# Nanobody replacements against the sulfur carrier protein ThiS

The target, ThiS from an uncultured Bilophila species: MPDPETPVPRDGRFLVDGQPHEAFMNITVNGEITVCSEGATLLDLILRLGLSPEKIVVERNRDIVPAGTFAETALQDGDSLELLQFVGGG

The starting nanobody: QVQLQESGGGLVQAGGSLRLSCAASGGITSKYTRGWFRQAPGKEREFVAASAGSRGRPYYADSVRGRFTISRDNAKNTVYLEMNSLKPEDTAVYYCAATLGDFVTLNDPDEYNFWGQGTQVTVSS

A model of the two together, with the target as the first chain:
């Protein structure tokens, strides 16, 4: 558990050993250029946008991404993503 | 307290050049995305250029691509905008901005959390 007054810092995103080679990539999300860190997943994007993973269809480079695989789907430089949200009865 | 301060604006004739600077203080580090936006009277604030991550990968609006260059000096915590071949349409208040995080849509001013006060650039014909 983190200590009571100081939340645990976000590990793993910070370069160690003075290596400043933070790699960024560009992707297109519904037609807009978006910059993200290498290693980001499709689930990371979906949650960042405030979308519900069970309520969207994702097309990546013109292929449908199967539901339930978003966390394992690593984004790559130049990916073109179309995210379509179901508008079922709410 | 995080602060961004622009400098280098002024009056210049069309075809001329100008270099803007944006110095950061407080907790803005080299991980931050740094952007330049501009606003002409009666218009919405529009994207000009951005420098993302510690490598400062540059991105430009189509209207300035090839004429403007964004760069960084991490030792001075400063971002620059070199503006060449200036046109009267470039007349605006130029703002620098900063934000931290992944999945930043670079040309959306609502993505940016920190803003400078602006510096006027006026390009006479």
């Amino acid at each position: 558990m983190p200590d009571p007054e100081t939340p645990v810092p976000r590990d793993g995103r910070f370069l160690v050993d003075g290596q400043p080679h933070e790699a960024f990539m560009n992707i297109t999300v519904n037609g807009e250029i978006t910059v993200c860190s290498e290693g980001a997943t499709l689930l990371d994007l979906i949650l960042r946008l405030g979308l519900s993973p069970e309520k969207i269809v994702v097309e990546r480079n013109r292929d449908i991404v199967p539901a339930g695989t978003f966390a394992e789907t690593a984004l790559q430089d130049g990916d073109s993503l179309e995210l379509l949200q179901f508008v079922g009865g709410g | 307290q995080v602060q961004l301060q622009e400098s280098g604006g002024g009056l210049v004739q069309a075809g001329g050049s100008l270099r803007l600077s944006c110095a950061a203080s407080g907790g803005i580090t080299s991980k931050y995305t740094r952007g330049w936006f501009r606003q002409a009277p009666g218009k919405e604030r529009e994207f000009v250029a951005a420098s993302a991550g510690s490598r400062g990968r540059p991105y430009y609006a189509d209207s300035v691509r090839g004429r403007f260059t964004i760069s960084r000096d991490n030792a001075k915590n400063t971002v620059y905008l070199e503006m060449n071949s200036l046109k009267p349409e470039d007349t605006a208040v130029y703002y620098c901005a900063a934000t931290l995080g992944d999945f930043v849509t670079l040309n959306d001013p609502d993505e940016y959390n920190f803003w400078g006060q602006g510096t006027q650039v006026t390009v006479s014909s």

The site centred on a target strand running from E32 to S37, together with helix residues D44, L45 and R48 and a flank around E22, F24 and N26. The nanobody's CDR3 lay along the strand, with the backbones of F103 and V104 hydrogen-bonded to target V35, while CDR2 reached the flank. Residues are numbered sequentially along each chain, without an antibody numbering scheme.

All structures and binding outcomes here came from a prediction model, not from laboratory tests. Each mutant was built on the running best and compared with it.

## T to I at position 105

This CDR3 mutant underperformed the starting design in silico. T105 had rested against target E32, and with isoleucine the model could not place the binder reliably. A hydroxyl may suit that charged neighbour better than pure hydrocarbon.

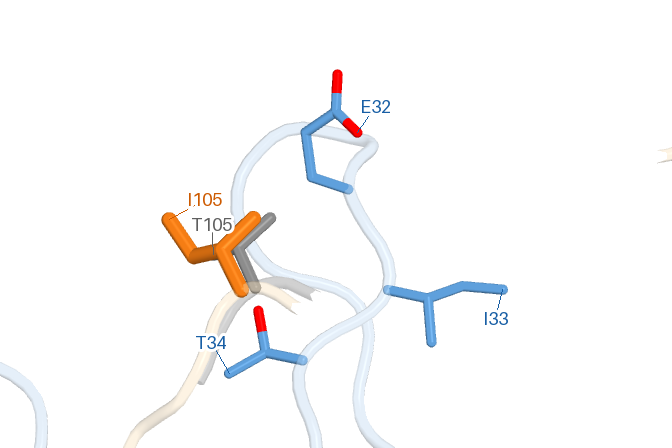
T to I at 105 is overlaid on the earlier pose near target E32, I33 and T34, with the old side chain gray, the new one orange and target residues blue. Here and below, any dashes link polar atoms that lie close in one sampled model; the text counts only contacts that most of the models share.

## D to E at position 102 and T to G at position 105

The pair was predicted to bind worse, and its pose was uncertain. D102 had hydrogen-bonded to target S37 and, through its backbone, to R48. Glutamate kept the charge but lengthened the reach, while glycine removed the side chain that met target E32. Either could have been responsible.

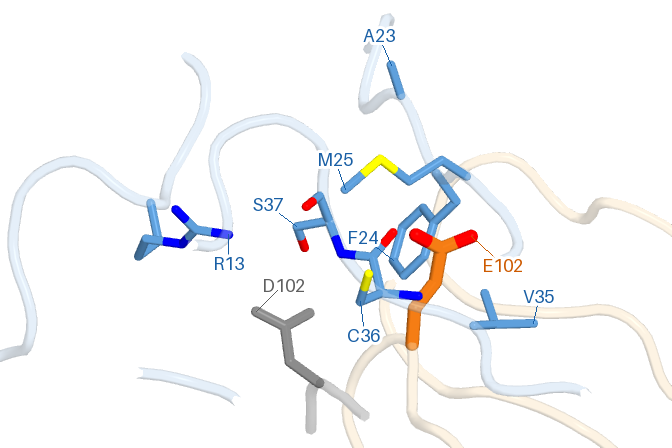
D to E at 102 is overlaid on the earlier pose, with target residues including V35, C36 and S37.

## F to M at position 103

Methionine brought a predicted loss. The F103 ring had nestled among target T34, C36, A40, D44, L45 and R48, between strand and helix. No dependable pose remained, suggesting that a flexible chain filled this pocket less well than a flat ring.

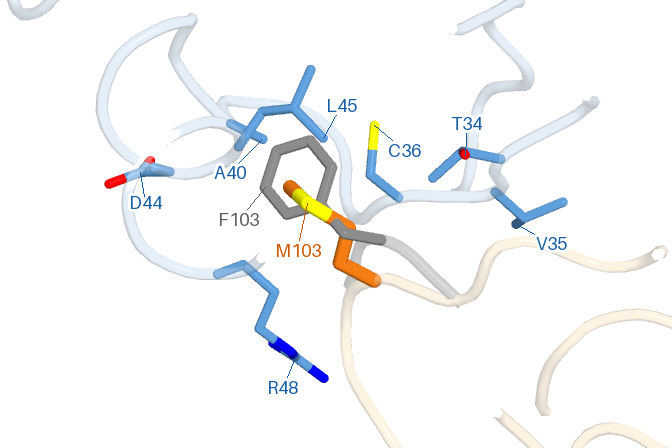
F to M at 103 is shown among target T34, V35, C36, A40, D44, L45 and R48.

## V to A at position 104

By the model, this mutant was less likely to bind, and it had no settled pose. V104 had bonded to target V35 through backbone atoms, which alanine also has. Valine's branched side chain favors an extended backbone, however, and may have helped hold that pairing.

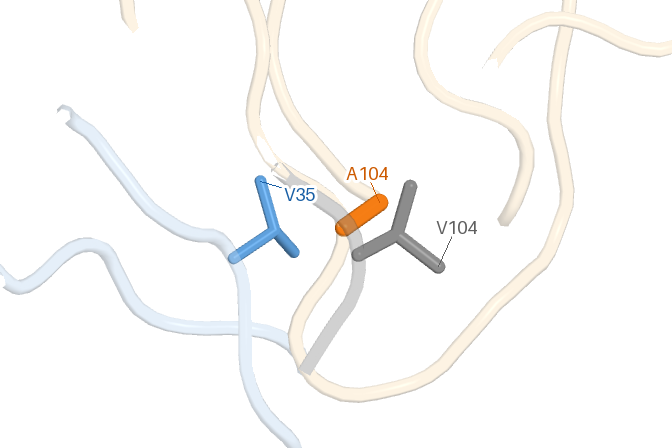
V to A at 104 is shown beside target V35.

## T to L at position 33

This CDR1 mutant outperformed the start in silico and became the running best. Threonine had made no consistent target contact, whereas leucine reached target V35. The added hydrophobic contact apparently outweighed the loss of hydrogen bonds from binder D102 to target S37 and from binder F103 to target V35.

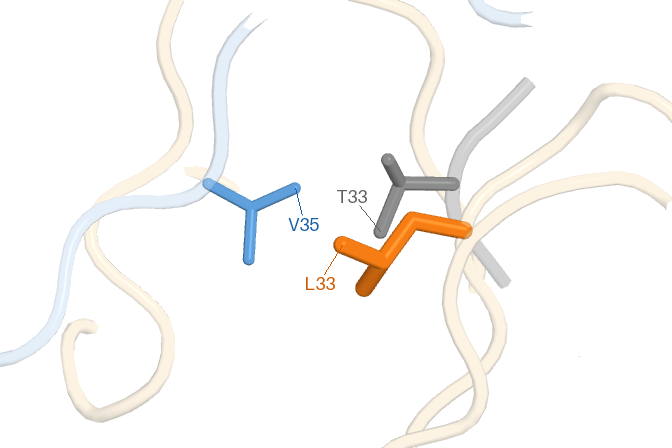
T to L at 33 is shown beside target V35.

## K to R at position 31 and D to H at position 102

These replacements produced a large predicted loss. K31 had only grazed target E22 and F24, and D102 had lightly brushed V35, C36 and S37. The mutant could not be positioned with confidence. Such faint contacts did not explain the drop or show which replacement caused it.

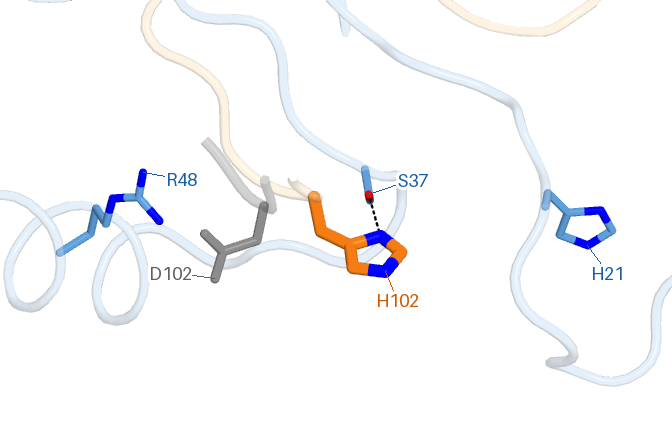
D to H at 102 is shown with target H21, S37 and R48.

## L to A at position 33 and R to F at position 55

The model rated this pair far less likely to bind and gave it no reliable pose. Alanine removed the leucine that had reached target V35, while phenylalanine took away a positive charge at the fringe of target E22. Both were plausible costs, but they were not tested separately.

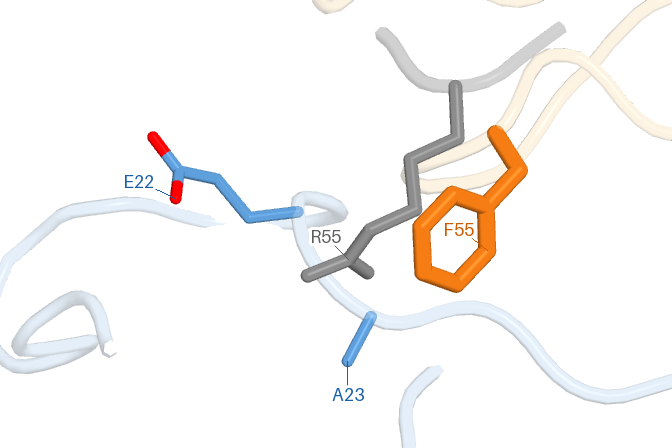
R to F at 55 is overlaid on the earlier pose near target E22 and A23.

## G to V at position 56 and E to D at position 111

This mutant was predicted to bind better and became the running best, with L33 retained. In CDR2, glycine had lacked a stable contact, but valine lay against hydrophobic target residues F24 and M25. In CDR3, E111 had formed a salt bridge with target R48, which the shorter aspartate did not keep. Binder D102 also regained its hydrogen bonds to target S37 and met C36. The valine offered a plausible explanation, though the gain belonged to the pair.

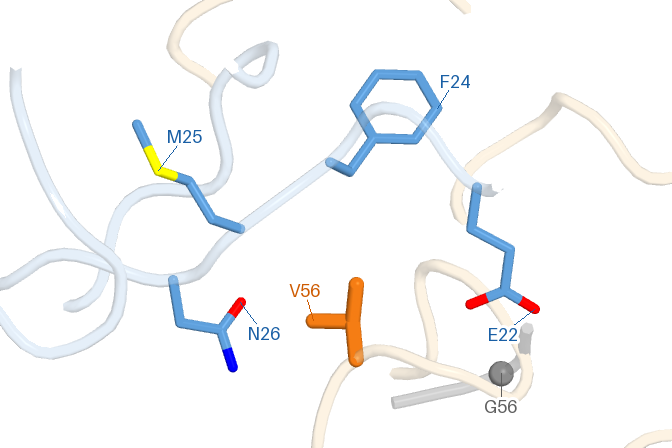
G to V at 56 is shown near target E22, F24, M25 and N26, with the old binder overlaid on the new pose.

## V to Y at position 104 and N to R at position 107

Together these underperformed badly in silico, leaving the pose unresolved. V104 had paired with the backbone of target V35, and N107 had hydrogen-bonded to target E32. Although arginine complements glutamate in charge, both new side chains were much larger, and either may have crowded the strand.

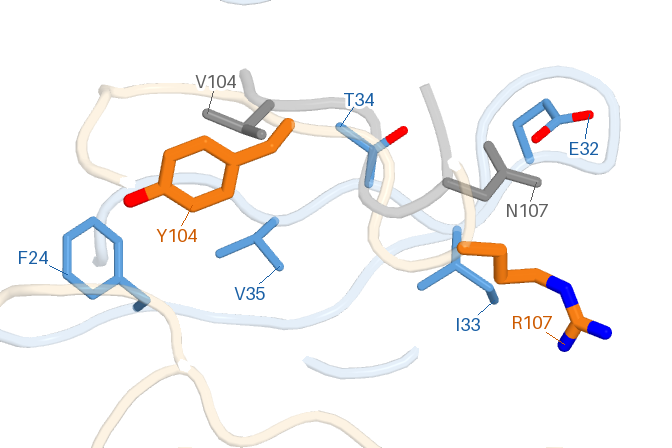
V to Y at 104 and N to R at 107 are shown with target F24 and E32 through V35.

## D to F at position 102

Phenylalanine was predicted to bind far worse. D102 had touched target C36 and hydrogen-bonded to S37 and R48. F102 made a backbone bond with S37 and leaned on S37, A40 and D44, while binder D111 gained a salt bridge with R48. However, neighbouring F103 lost its backbone bond to target V35. The new contacts apparently could not make up for the lost polar ones.

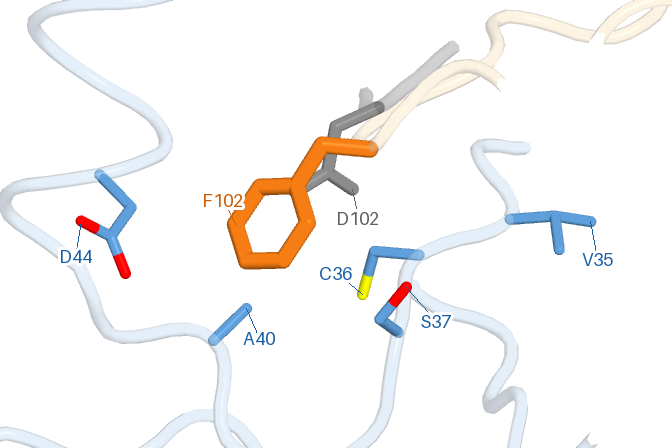
D to F at 102 is shown with target V35, C36, S37, A40 and D44.

## L to P at position 106

The result was a predicted loss. L106 had contacted target I33 and V35 and shared a backbone hydrogen bond with I33. Proline kept only the V35 contact. It has no backbone NH and restricts the chain's shape, which probably made it a poor strand partner.

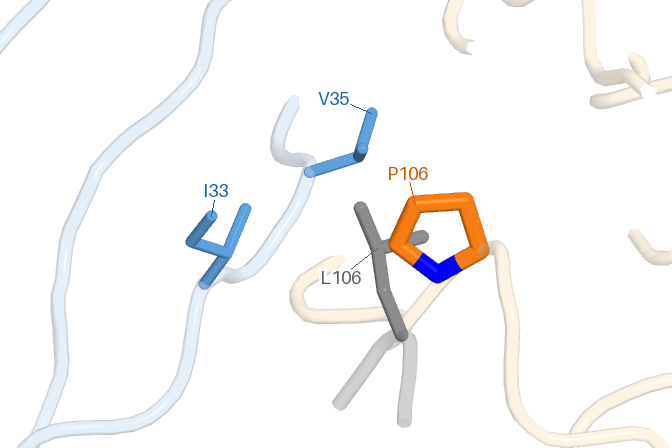
L to P at 106 is shown beside target I33 and V35.

## L to F at position 106

This mutant was much less likely to bind, by the model, and no trustworthy pose emerged. Unlike proline, phenylalanine kept the backbone NH, but its rigid ring may have been too bulky for the space leucine occupied against target I33 and V35.

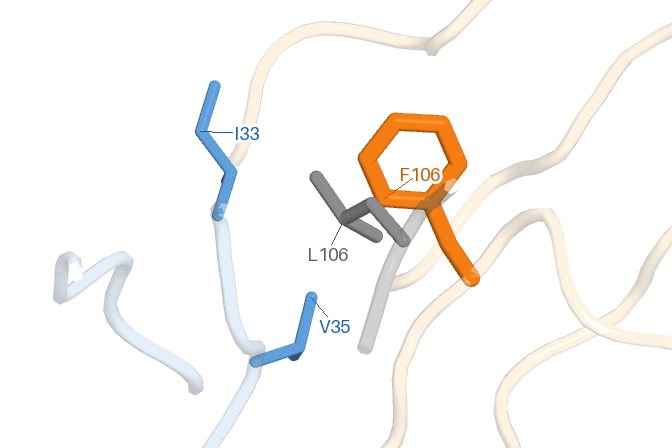
L to F at 106 is shown beside target I33 and V35.

## G to I at position 101

Isoleucine gave a large predicted gain, and this mutant became the running best. Glycine had made no lasting contact, whereas I101 sat against target F24, V35 and C36, and covering that hydrophobic patch probably drove the improvement. The pose shifted, and binder L33 left target V35. Binder D102 lost its contact with C36 and its bond to the S37 backbone, but gained a salt bridge with target R48.

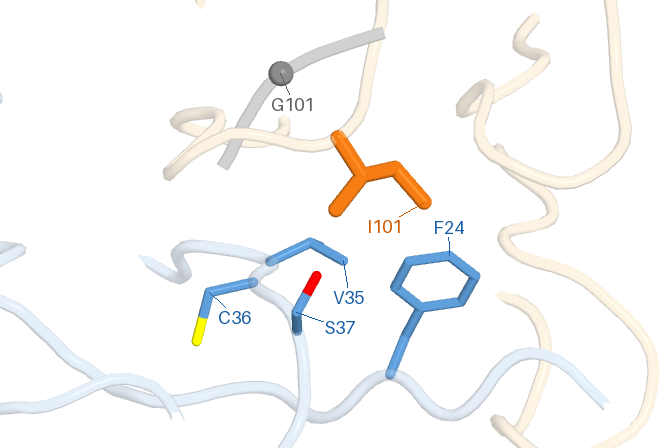
G to I at 101 is shown near target F24, V35, C36 and S37, with the old binder overlaid on the new pose.

## R to M at position 34

Predicted binding was essentially unchanged, so the running best kept its arginine. Neither side chain at this CDR1 position engaged the target consistently. The pose moved and binder R55 lost contact with target H21, at no evident cost.

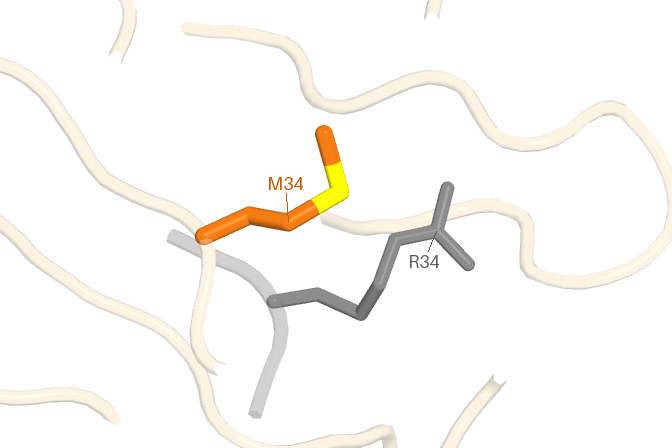
R to M at 34 is shown, with no target residue close enough to draw.

## D to F at position 102, alongside I101

On this background, phenylalanine underperformed by a wide margin in silico. D102 had held target R48 through both a backbone hydrogen bond and a salt bridge. An uncharged ring could not supply the salt bridge, and this time the model found no convincing pose.

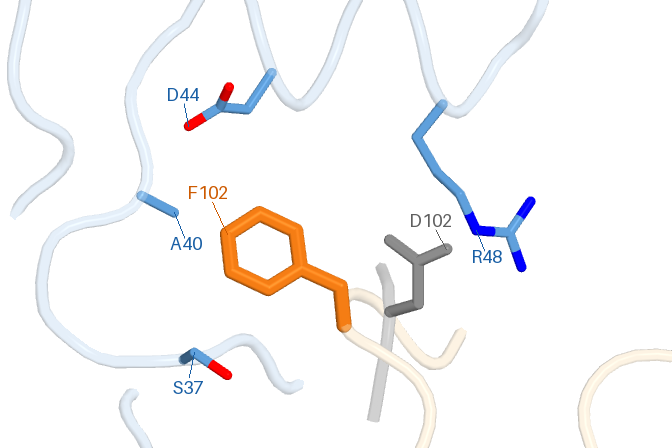
D to F at 102 is shown with target S37, A40, D44 and R48.

## F to Y at position 103

One added hydroxyl caused a large predicted loss. F103 had bonded to the backbone of target V35 and filled the pocket between strand and helix, now also reaching target L75. The tyrosine mutant had no secure placement. The pocket may have lacked room or a hydrogen-bond partner for the hydroxyl.

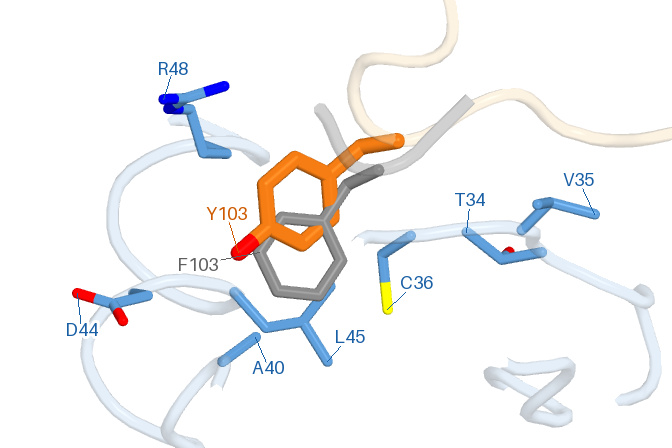
F to Y at 103 is shown among target T34, V35, C36, A40, D44, L45 and R48.

## K to R at position 31 and D to F at position 102

This combination was predicted to bind far worse, and its pose was indeterminate. K31 had lain against target E22, and D102 had engaged target R48. Phenylalanine alone had already been very costly, so the result said little about arginine beyond its failure to offset that loss.

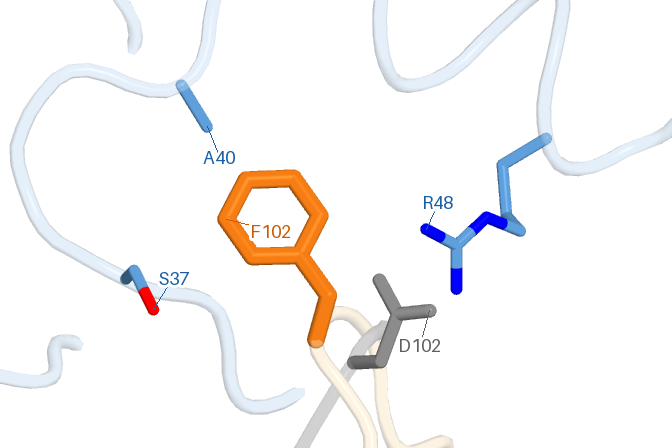
D to F at 102 is shown with target S37, A40 and R48.

## The resulting design

The best design overall: QVQLQESGGGLVQAGGSLRLSCAASGGITSKYLRGWFRQAPGKEREFVAASAGSRVRPYYADSVRGRFTISRDNAKNTVYLEMNSLKPEDTAVYYCAATLIDFVTLNDPDDYNFWGQGTQVTVSS

It carried T to L at position 33, G to V at position 56, G to I at position 101 and E to D at position 111. It far outperformed the start in silico, with a confidently modelled interface.

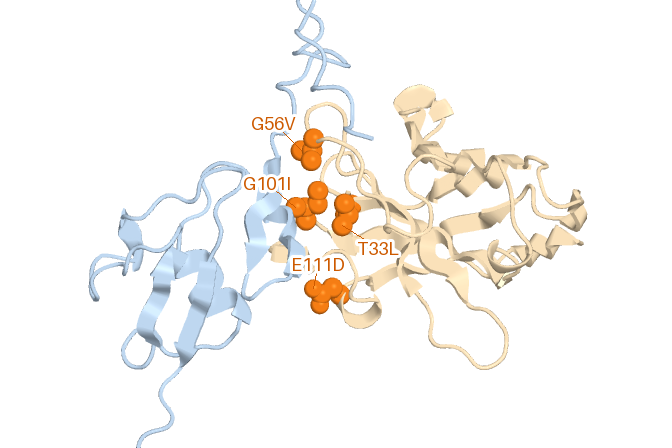
The whole complex is shown with the target pale blue, the binder pale orange and the side chains that differ from the start as orange spheres.

## What the predictions favor against ThiS

The predictions favored a CDR3 paired with the target strand, through backbone bonds from binder F103 and V104 to target V35 and from binder L106 to target I33. They preferred phenylalanine at 103 in the pocket beside the helix, valine at 104 and leucine at 106. Binder D102 supplied an acidic partner for target R48, while the small polar T105 and N107 met target E32.

Predicted gains came with aliphatic side chains added where the binder had lacked steady contact. The clearest was I101 against target F24, V35 and C36. V56 also covered F24, though it was never tested alone, and L33 helped before the pose shifted. Binder K31, R55 and Y59 completed the rim, against target E22, F14 and H21, and N26 and V35, respectively.

The replacements to avoid, by the model, were phenylalanine at 102, methionine or tyrosine at 103, alanine at 104, isoleucine at 105, and proline or phenylalanine at 106. Every mutant that altered positions 102 to 107 was predicted to bind worse, so the predictions favored preserving that stretch and adding hydrophobic contact beside it.